# Fitting a helical minibinder to a blue light sensor protein

This site on a blue light sensor protein from Methylotenera poses a problem of mixed chemistry. Its strands and helices expose nonpolar side chains close to arginines, lysine and aspartates. A binder has to cover the oily surface while leaving those charges with water or a partner.

Target sequence: MIRLLYSSQATQNITEQDIAEILEKSQKNNQEVGITGVLLYGGHLFMQVLEGPEQAVLKKYIAICEDERNSLNKIIYISYADKRMFGDWSMATIQCDQIAFQRIFDLNSRATETIAPESFRETMRDFLRRLNSAKKDH

Starting minibinder, 84 residues: MSEEEEEEEEKLLAGILMAAIGEQLEEIYKEIGEEEMRELFSEFLENEENEKEFEEAEEEGSALDYAAFMLKFLNFVLDYLKSQ

Predicted starting complex, target first:
């Protein structure tokens, strides 16, 4: 199977109703063809990870590119994958603050030297360890 | 495509996901506070599969494995907030 990461921009800011429609259609269609993944959005910006059979994922991406509501579609990468990382979700979503997501979006278009995944991993690890510690009575 | 290029791509995806998940979790944390967040994480880990996944991600997991675990916790928290 393959994993495809792409970025895109909606022609208008994305409303809550737009997201609900996208999720309803996407989740149903994705289950039928064996696609799982994650949709990140904020303002008019999208990033999406698609995992599944090569032909199904490529057909899905082509349909996304043909949708007039999307523009500036850019494949960030495509790779073969031996295991499904997001198999619990026909399409999970992460709603991002517009300003914060613009920063993530811009960093992705530049060298990654300013933000490394290990730095984020350590911050989140420290956070979770704090949550898991027995600091107080129940 | 080389193994190094695949690792770089997975690290890129993991970084994007953890940044986005981190921003969401931080916003929720500011809203509900550390104590409620701690209770939610404790409840999340009462599920044996979630606890196993957490331990595996901490011990030997890739950055992408960790990001996938974090996404699972984020969704658990979001589902809880919808039920309030």
């Amino acid at each position: 199977m393959i994993r495809l990461l792409y970025s895109s921009q909606a022609t208008q800011n994305i409303t809550e109703q737009d997201i609900a429609e996208i999720l309803e259609k996407s989740q149903k269609n994705n289950q039928e063809v064996g696609i799982t993944g994650v949709l990140l959005y904020g303002g008019h910006l999208f990033m999406q990870v698609l995992e599944g059979p090569e032909q199904a994922v490529l057909k899905k991406y082509i349909a996304i590119c043909e949708d007039e509501r999307n523009s500036l579609n850019k494949i960030i990468y495509i790779s073969y994958a031996d295991k499904r990382m997001f198999g619990d979700w026909s399409m999970a979503t992460i709603q991002c603050d517009q300003i914060a997501f613009q920063r993530i979006f811009d960093l992705n278009s530049r060298a990654t030297e300013t933000i490394a995944p290990e730095s984020f991993r350590e911050t989140m690890r420290d956070f979770l360890r704090r949550l898991n510690s027995a600091k107080k009575d129940h | 495509m080389s193994e190094e290029e695949e690792e770089e791509e997975e690290k890129l995806l993991a970084g994007i996901l953890m940044a986005a998940i981190g921003e969401q979790l931080e916003e929720i944390y500011k809203e509900i506070g550390e104590e409620e967040m701690r209770e939610l994480f404790s409840e999340f880990l009462e599920n044996e599969e979630n606890e196993k996944e957490f331990e595996e991600a901490e011990e030997e997991g890739s950055a992408l494995d960790y990001a996938a675990f974090m996404l699972k916790f984020l969704n658990f928290v979001l589902d809880y907030l919808k039920s309030q």

All structures and binding effects here are model predictions, and experiments might show otherwise. Each candidate is made from the best design so far, called the reference, and compared with it. Mutations always refer to the binder.

## The target's helical face and strands

Problem: What does M18Y+Y66W do to the starting design?

Solution: Predicted affinity decreases, so the reference stays. In binder helix 1, M18 lies against target F120 and R121, whereas tyrosine keeps only R121. In helix 4, Y66 meets target R121, R125 and L128, whereas tryptophan keeps only R125. Binder E34 also loses its salt bridge to target R130. The two larger rings may fit poorly together, but neither can be blamed alone.

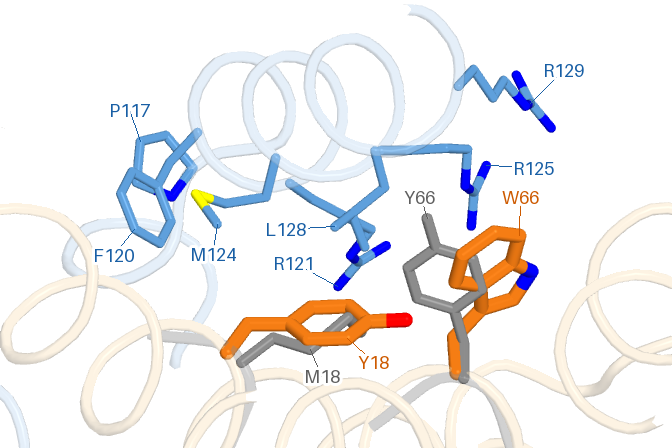
M18Y+Y66W near target F120, R121, R125 and L128, with old side chains gray, new ones orange and target residues blue. Dashes in these pictures mark polar contacts in a single prediction; the text goes by what most predictions agree on, which may be fewer bonds.

Problem: How does L13F+L74M fare?

Solution: It scores far below the reference and is dropped. Binder L13, in helix 1, nestles among target L5, V49, Y77 and F86, while binder L74 has no consistent partner. The candidate cannot be placed reliably on the target, so crowding by the phenyl ring is only a guess.

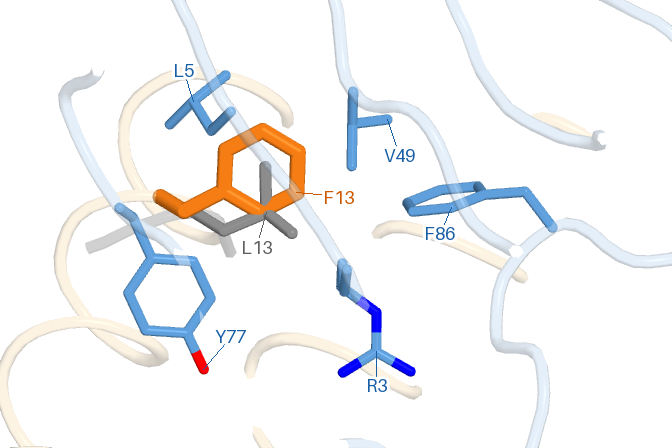
L13F with target L5, V49, Y77 and F86.

Problem: What follows from M37E+L64Y?

Solution: The predicted effect is strongly negative, and neither mutation is kept. In the reference, M37 of helix 2 covers target F127 and L131, and L64 of helix 4 rests on target M85. A carboxylate could be costly on such nonpolar surface, but there is no trustworthy model of the new complex to check.

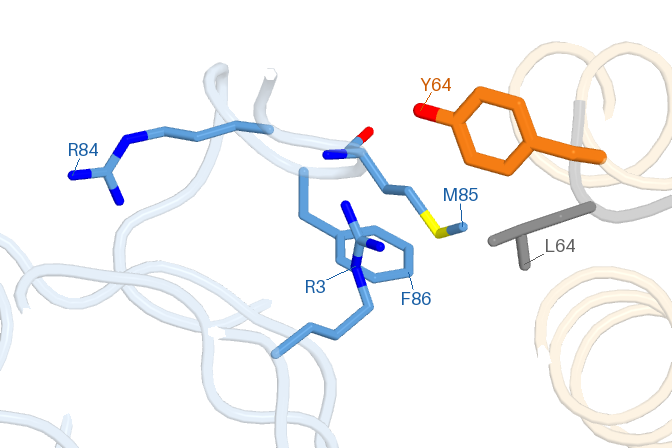
L64Y beside target R3, M85 and F86.

Problem: Both side chains shrink in I16V+F73I. What happens?

Solution: The modelled interface deteriorates, leaving the reference in place. Binder I16 spans target M47 and I104, but valine reaches only I104. Binder F73 grazes target L131, and isoleucine finds no regular partner. Thinner nonpolar packing may be responsible, though the salt bridge from binder E34 to target R130 also disappears.

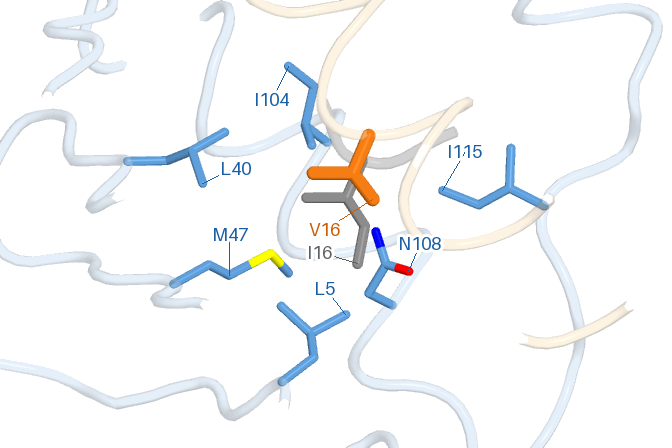
I16V near target M47, I104 and N108.

Problem: Where does E9N+F54Y rank?

Solution: It scores above the reference and replaces it. Binder position 9 still lies on target Y77, and position 54, in helix 3, on target L128. Elsewhere, binder R38 gains contact with target A134, and binder E58 with target R125. Since the mutated residues keep their partners, the contacts offer no clear explanation.

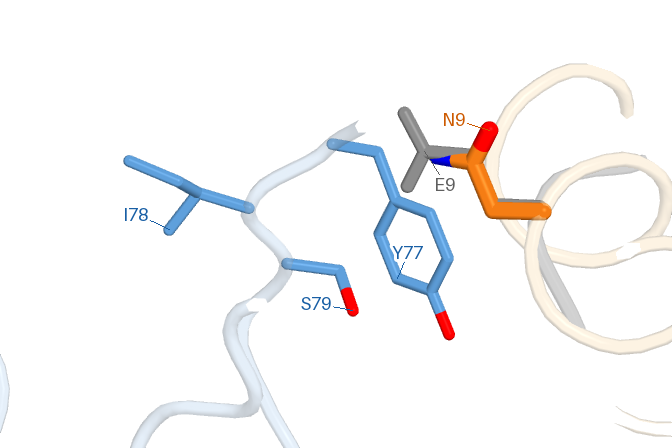
E9N alongside target Y77, I78 and S79.

## The loop around target M85 and the flanking charges

Problem: With N9 and Y54 in the binder, what does D65E+N75M do?

Solution: Predicted affinity increases, and both helix 4 mutations carry forward. Position 65 trades a salt bridge with target K83 for packing on target M85, which binder A68 now touches too. Position 75 stays against target W89, where methionine plausibly suits the indole ring better than a polar amide does. Either change could supply the gain.

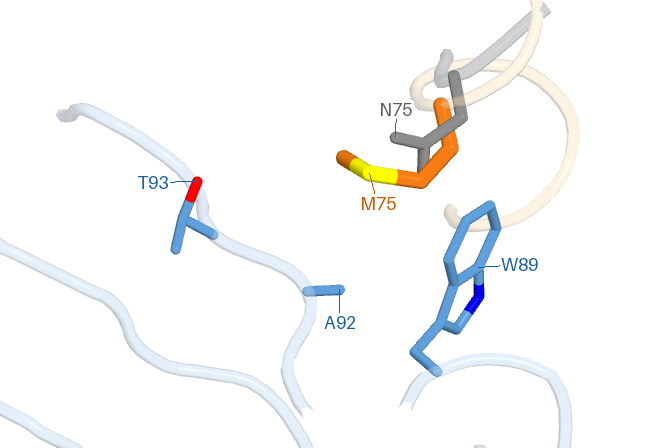
N75M with target W89, A92 and T93.

Problem: What is the effect of M1K+L64F?

Solution: The modelled interface deteriorates sharply, and the pair is discarded. The binder's terminal M1 touches target S79, while lysine holds no lasting contact. F64 keeps target M85 and adds R3, but binder A68 loses M85. As with L64Y, a ring here may disturb the fit against the loop, although neither candidate tests it alone.

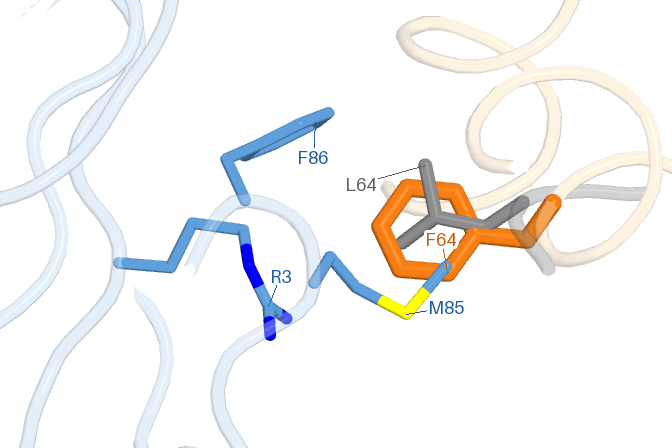
L64F near target R3, M85 and F86.

Problem: E23S+E58L removes two negative charges. Does it matter?

Solution: Predicted affinity hardly moves, and the reference stands. Serine ends the close approach of binder E23 to the similarly charged target D97. Leucine at 58 still lies along target R125 but gives up the salt bridge to R129. Relief and loss may cancel, or both may be small.

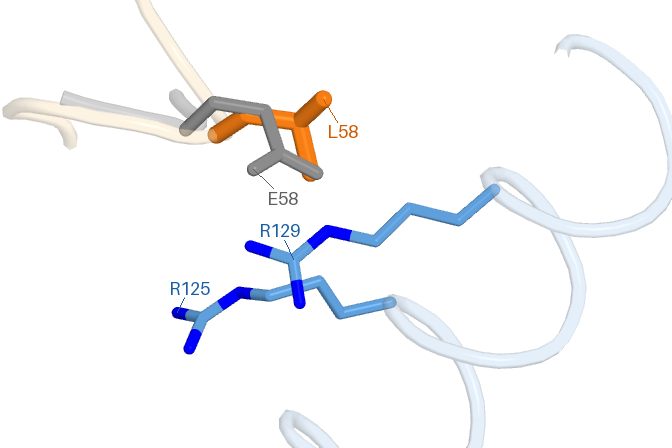
E58L beside target R125 and R129.

Problem: How does helix 4 respond to L71K+F73W?

Solution: Predicted affinity decreases steeply, so both are left behind. Binder L71 sits among target V38, F86, W89 and I94. Lysine keeps only V38 of these, touches target A92 and pairs with target D88, which loses its bridge to binder K72. Tryptophan at 73 merely skims target L128 and L131, where phenylalanine packs. The new ion pair probably cannot repay the lost nonpolar burial.

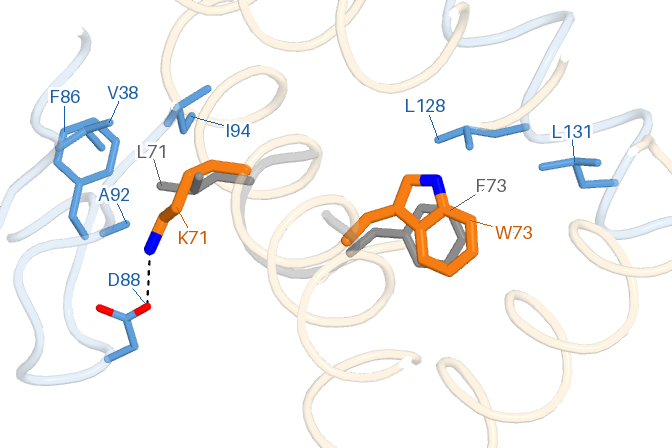
L71K+F73W with target V38, F86, D88, I94, L128 and L131.

Problem: Two alanines in that helix change in A63E+A68V. What results?

Solution: The modelled interface improves, making this the reference. Binder A63 only brushes target P117, E118 and R121, whereas glutamate lies against R121 and forms a salt bridge with it. Valine extends position 68 from target M85 to F86 and W89 as well. Each appears to fill spare room with matching chemistry, though their contributions cannot be separated.

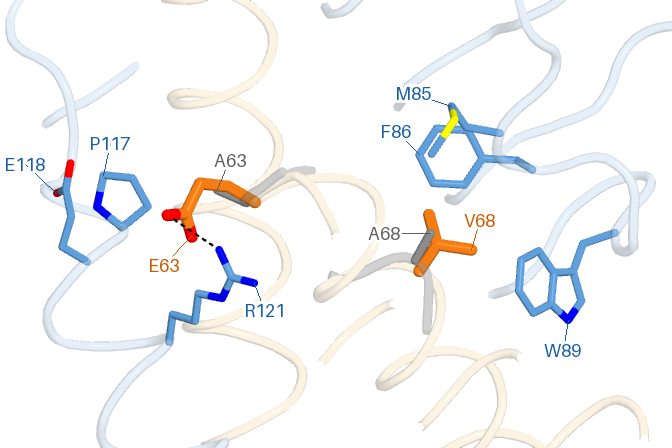
A63E+A68V near target M85, F86, W89 and R121.

## Along the target's arginine-rich helix

Problem: What does M18Y+Y29E do in this background?

Solution: The predicted effect is neutral, and the pair is not adopted. This time Y18 retains both target F120 and R121. Binder position 29 exchanges packing on target F127 for a salt bridge to R130, while binder L25 takes up F127, perhaps compensating.

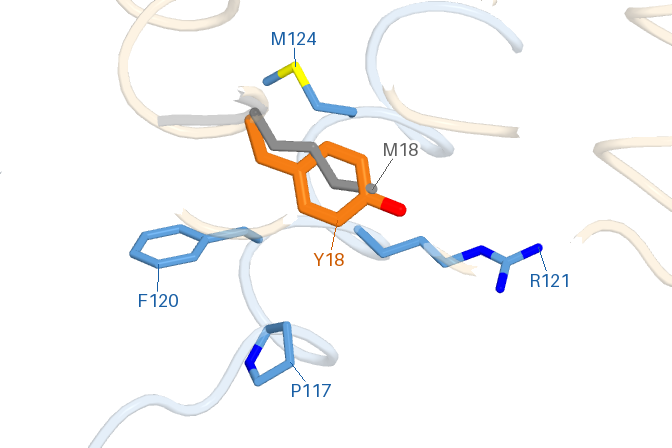
M18Y among target P117, F120, R121 and M124.

Problem: How does R38K+Y66W compare?

Solution: It scores level with the reference, which stays. Lysine keeps contact with target L131 but lacks arginine's hydrogen bonds to the backbone of target R130 and L131. W66 holds target R121 and R125 and adds L128. Tryptophan thus seems tolerable here, suggesting that the M18Y+Y66W result depends on that pairing or its background.

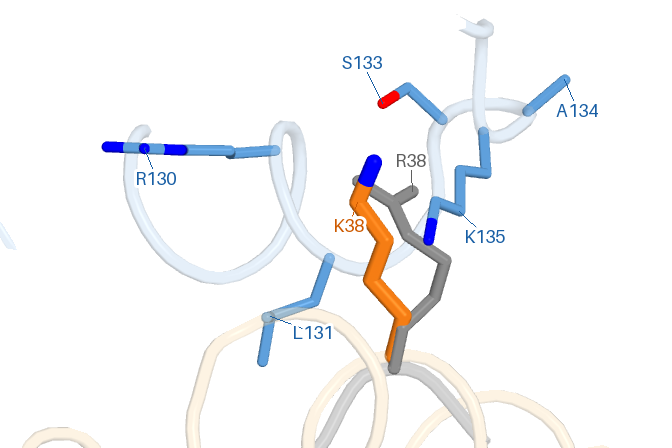
R38K beside target R130, L131 and S133.

Problem: What comes of G15Y+L40I?

Solution: The modelled interface is about as good as before, and nothing is carried forward. Binder G15 scarcely reaches target P117 and F120, while tyrosine lies against target L107, I115 and F120. Binder position 40 has no stable target contact in either form. The contacts do not explain why the added packing brings no benefit.

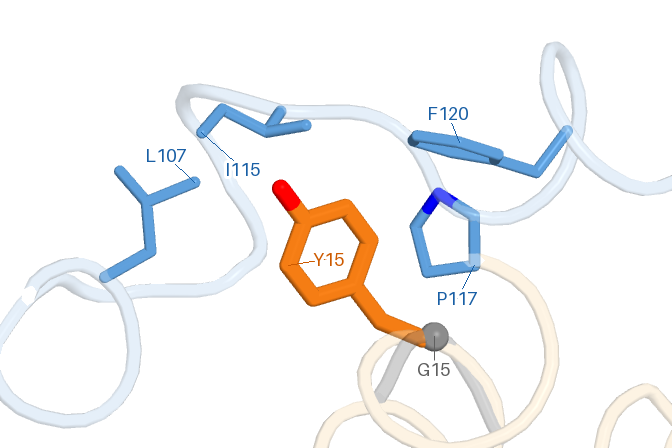
G15Y with target L107, I115, P117 and F120.

Problem: F41Y+E58R adds a hydroxyl and reverses a charge. What is the outcome?

Solution: Predicted affinity is essentially unchanged, so the reference remains. Y41 covers target L128, L131 and N132 just as phenylalanine does. Arginine at 58 loses the bridge to target R129 and most of the contact with R125. Together with E58L, this suggests that the bridge contributes little.

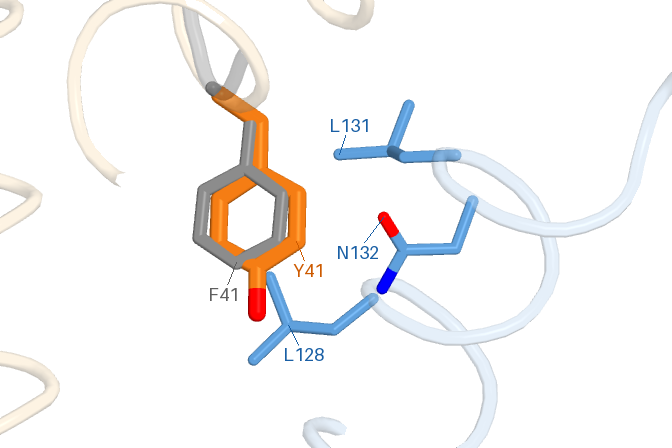
F41Y near target L128, L131 and N132.

Problem: What happens with E63Q+Y66F?

Solution: The candidate roughly ties with the reference and is set aside. Glutamine gives up the salt bridge to target R121 and rests on P117. F66 adds target M124 and L128 to R121 and R125, and binder M18 and I21 also reach M124. Wider nonpolar contact may offset the missing bridge, or the bridge may matter little.

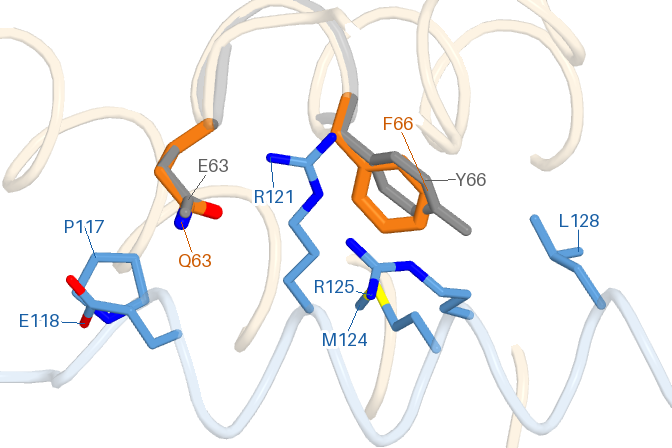
E63Q+Y66F with target P117, R121, M124, R125 and L128.

Problem: Where does Y29V+E58F land?

Solution: There is no appreciable predicted effect, and the reference holds. Valine at 29 still meets target F127. Phenylalanine at 58 leaves target R125 and leans on R129 without pairing charges. Both binder positions appear to accept quite different side chains.

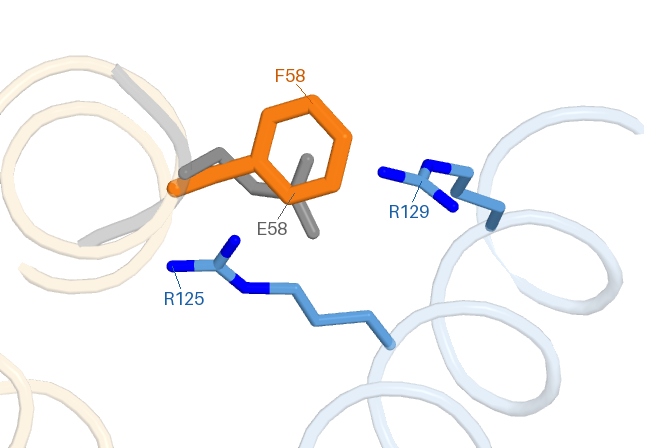
E58F alongside target R125 and R129.

## The strand surface and its neighboring loop

Problem: What does N9S+L13Y do to the fit of helix 1?

Solution: The predicted effect is large and negative, so neither is retained. Serine at 9 keeps target Y77. Tyrosine at 13 touches target L5 and Y77 but loses V49 and F86, and binder A19 parts from target I104. Alongside L13F, this suggests a pocket better shaped for leucine than for a ring, although both candidates carry another mutation.

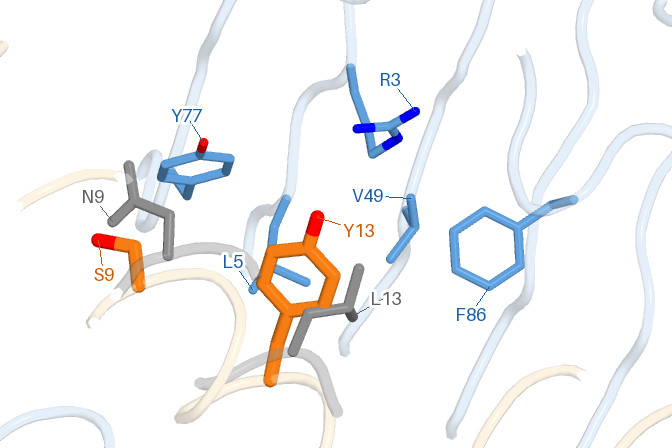
N9S+L13Y near target L5, V49, Y77 and F86.

Problem: How does E6V+K72Q turn out?

Solution: It scores about the same, and the reference is kept. Binder position 6 stays at the fringe, near target Y80. Glutamine at 72 still lies on target W89 and replaces the salt bridge to D88 with a hydrogen bond, apparently an adequate substitute.

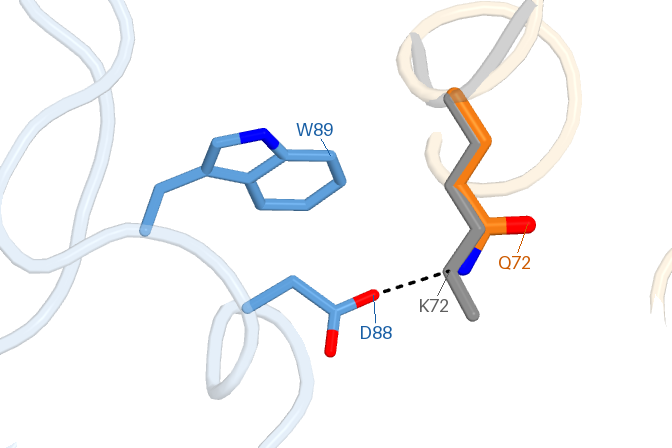
K72Q beside target D88 and W89.

## The whole interface

The best design is the reference established by A63E+A68V. It carries E9N+F54Y+A63E+D65E+A68V+N75M and scores far above the start, with a confidently predicted interface in which binder E65 both touches target M85 and bridges to K83.

Final sequence: MSEEEEEENEKLLAGILMAAIGEQLEEIYKEIGEEEMRELFSEFLENEENEKEYEEAEEEGSELEYAVFMLKFLMFVLDYLKSQ

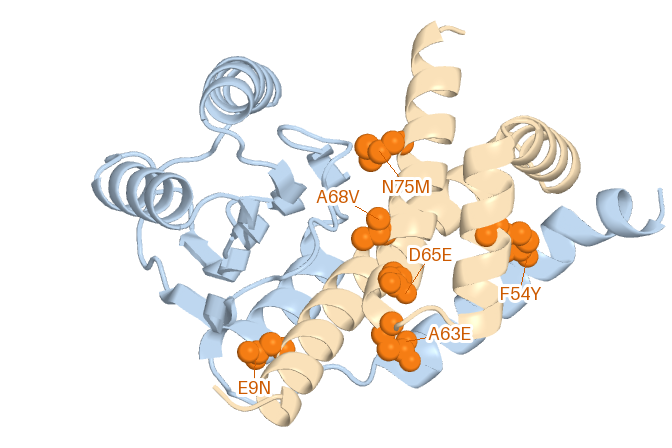
The final complex, with the target pale blue, the binder pale orange and side chains that differ from the start as orange spheres.

The predictions favor a closely fitted nonpolar core. Binder L13 occupies the pocket of target L5, V49, Y77 and F86, binder I16 reaches target M47 and I104, and binder L71 covers target F86, W89 and I94. Along the target loop bearing M85 and W89, the preferred design places nonaromatic, hydrophobic L64, V68 and M75. Binder M37, M70 and the rings at 41, 54, 69 and 73 cover the patch around target L128 and L131.

At the rim, the favored design offers glutamates to target R121 and K83 and a hydrogen bond donor to target D88, though individual salt bridges often seem replaceable. Binder positions 29 and 58 appear permissive, and extra contact need not raise predicted affinity.

The predictions disfavor candidates with rings at binder 13 or 64, charges at 37 or 71, or smaller side chains at both 16 and 73. Each of these cautions is inferred from paired mutations.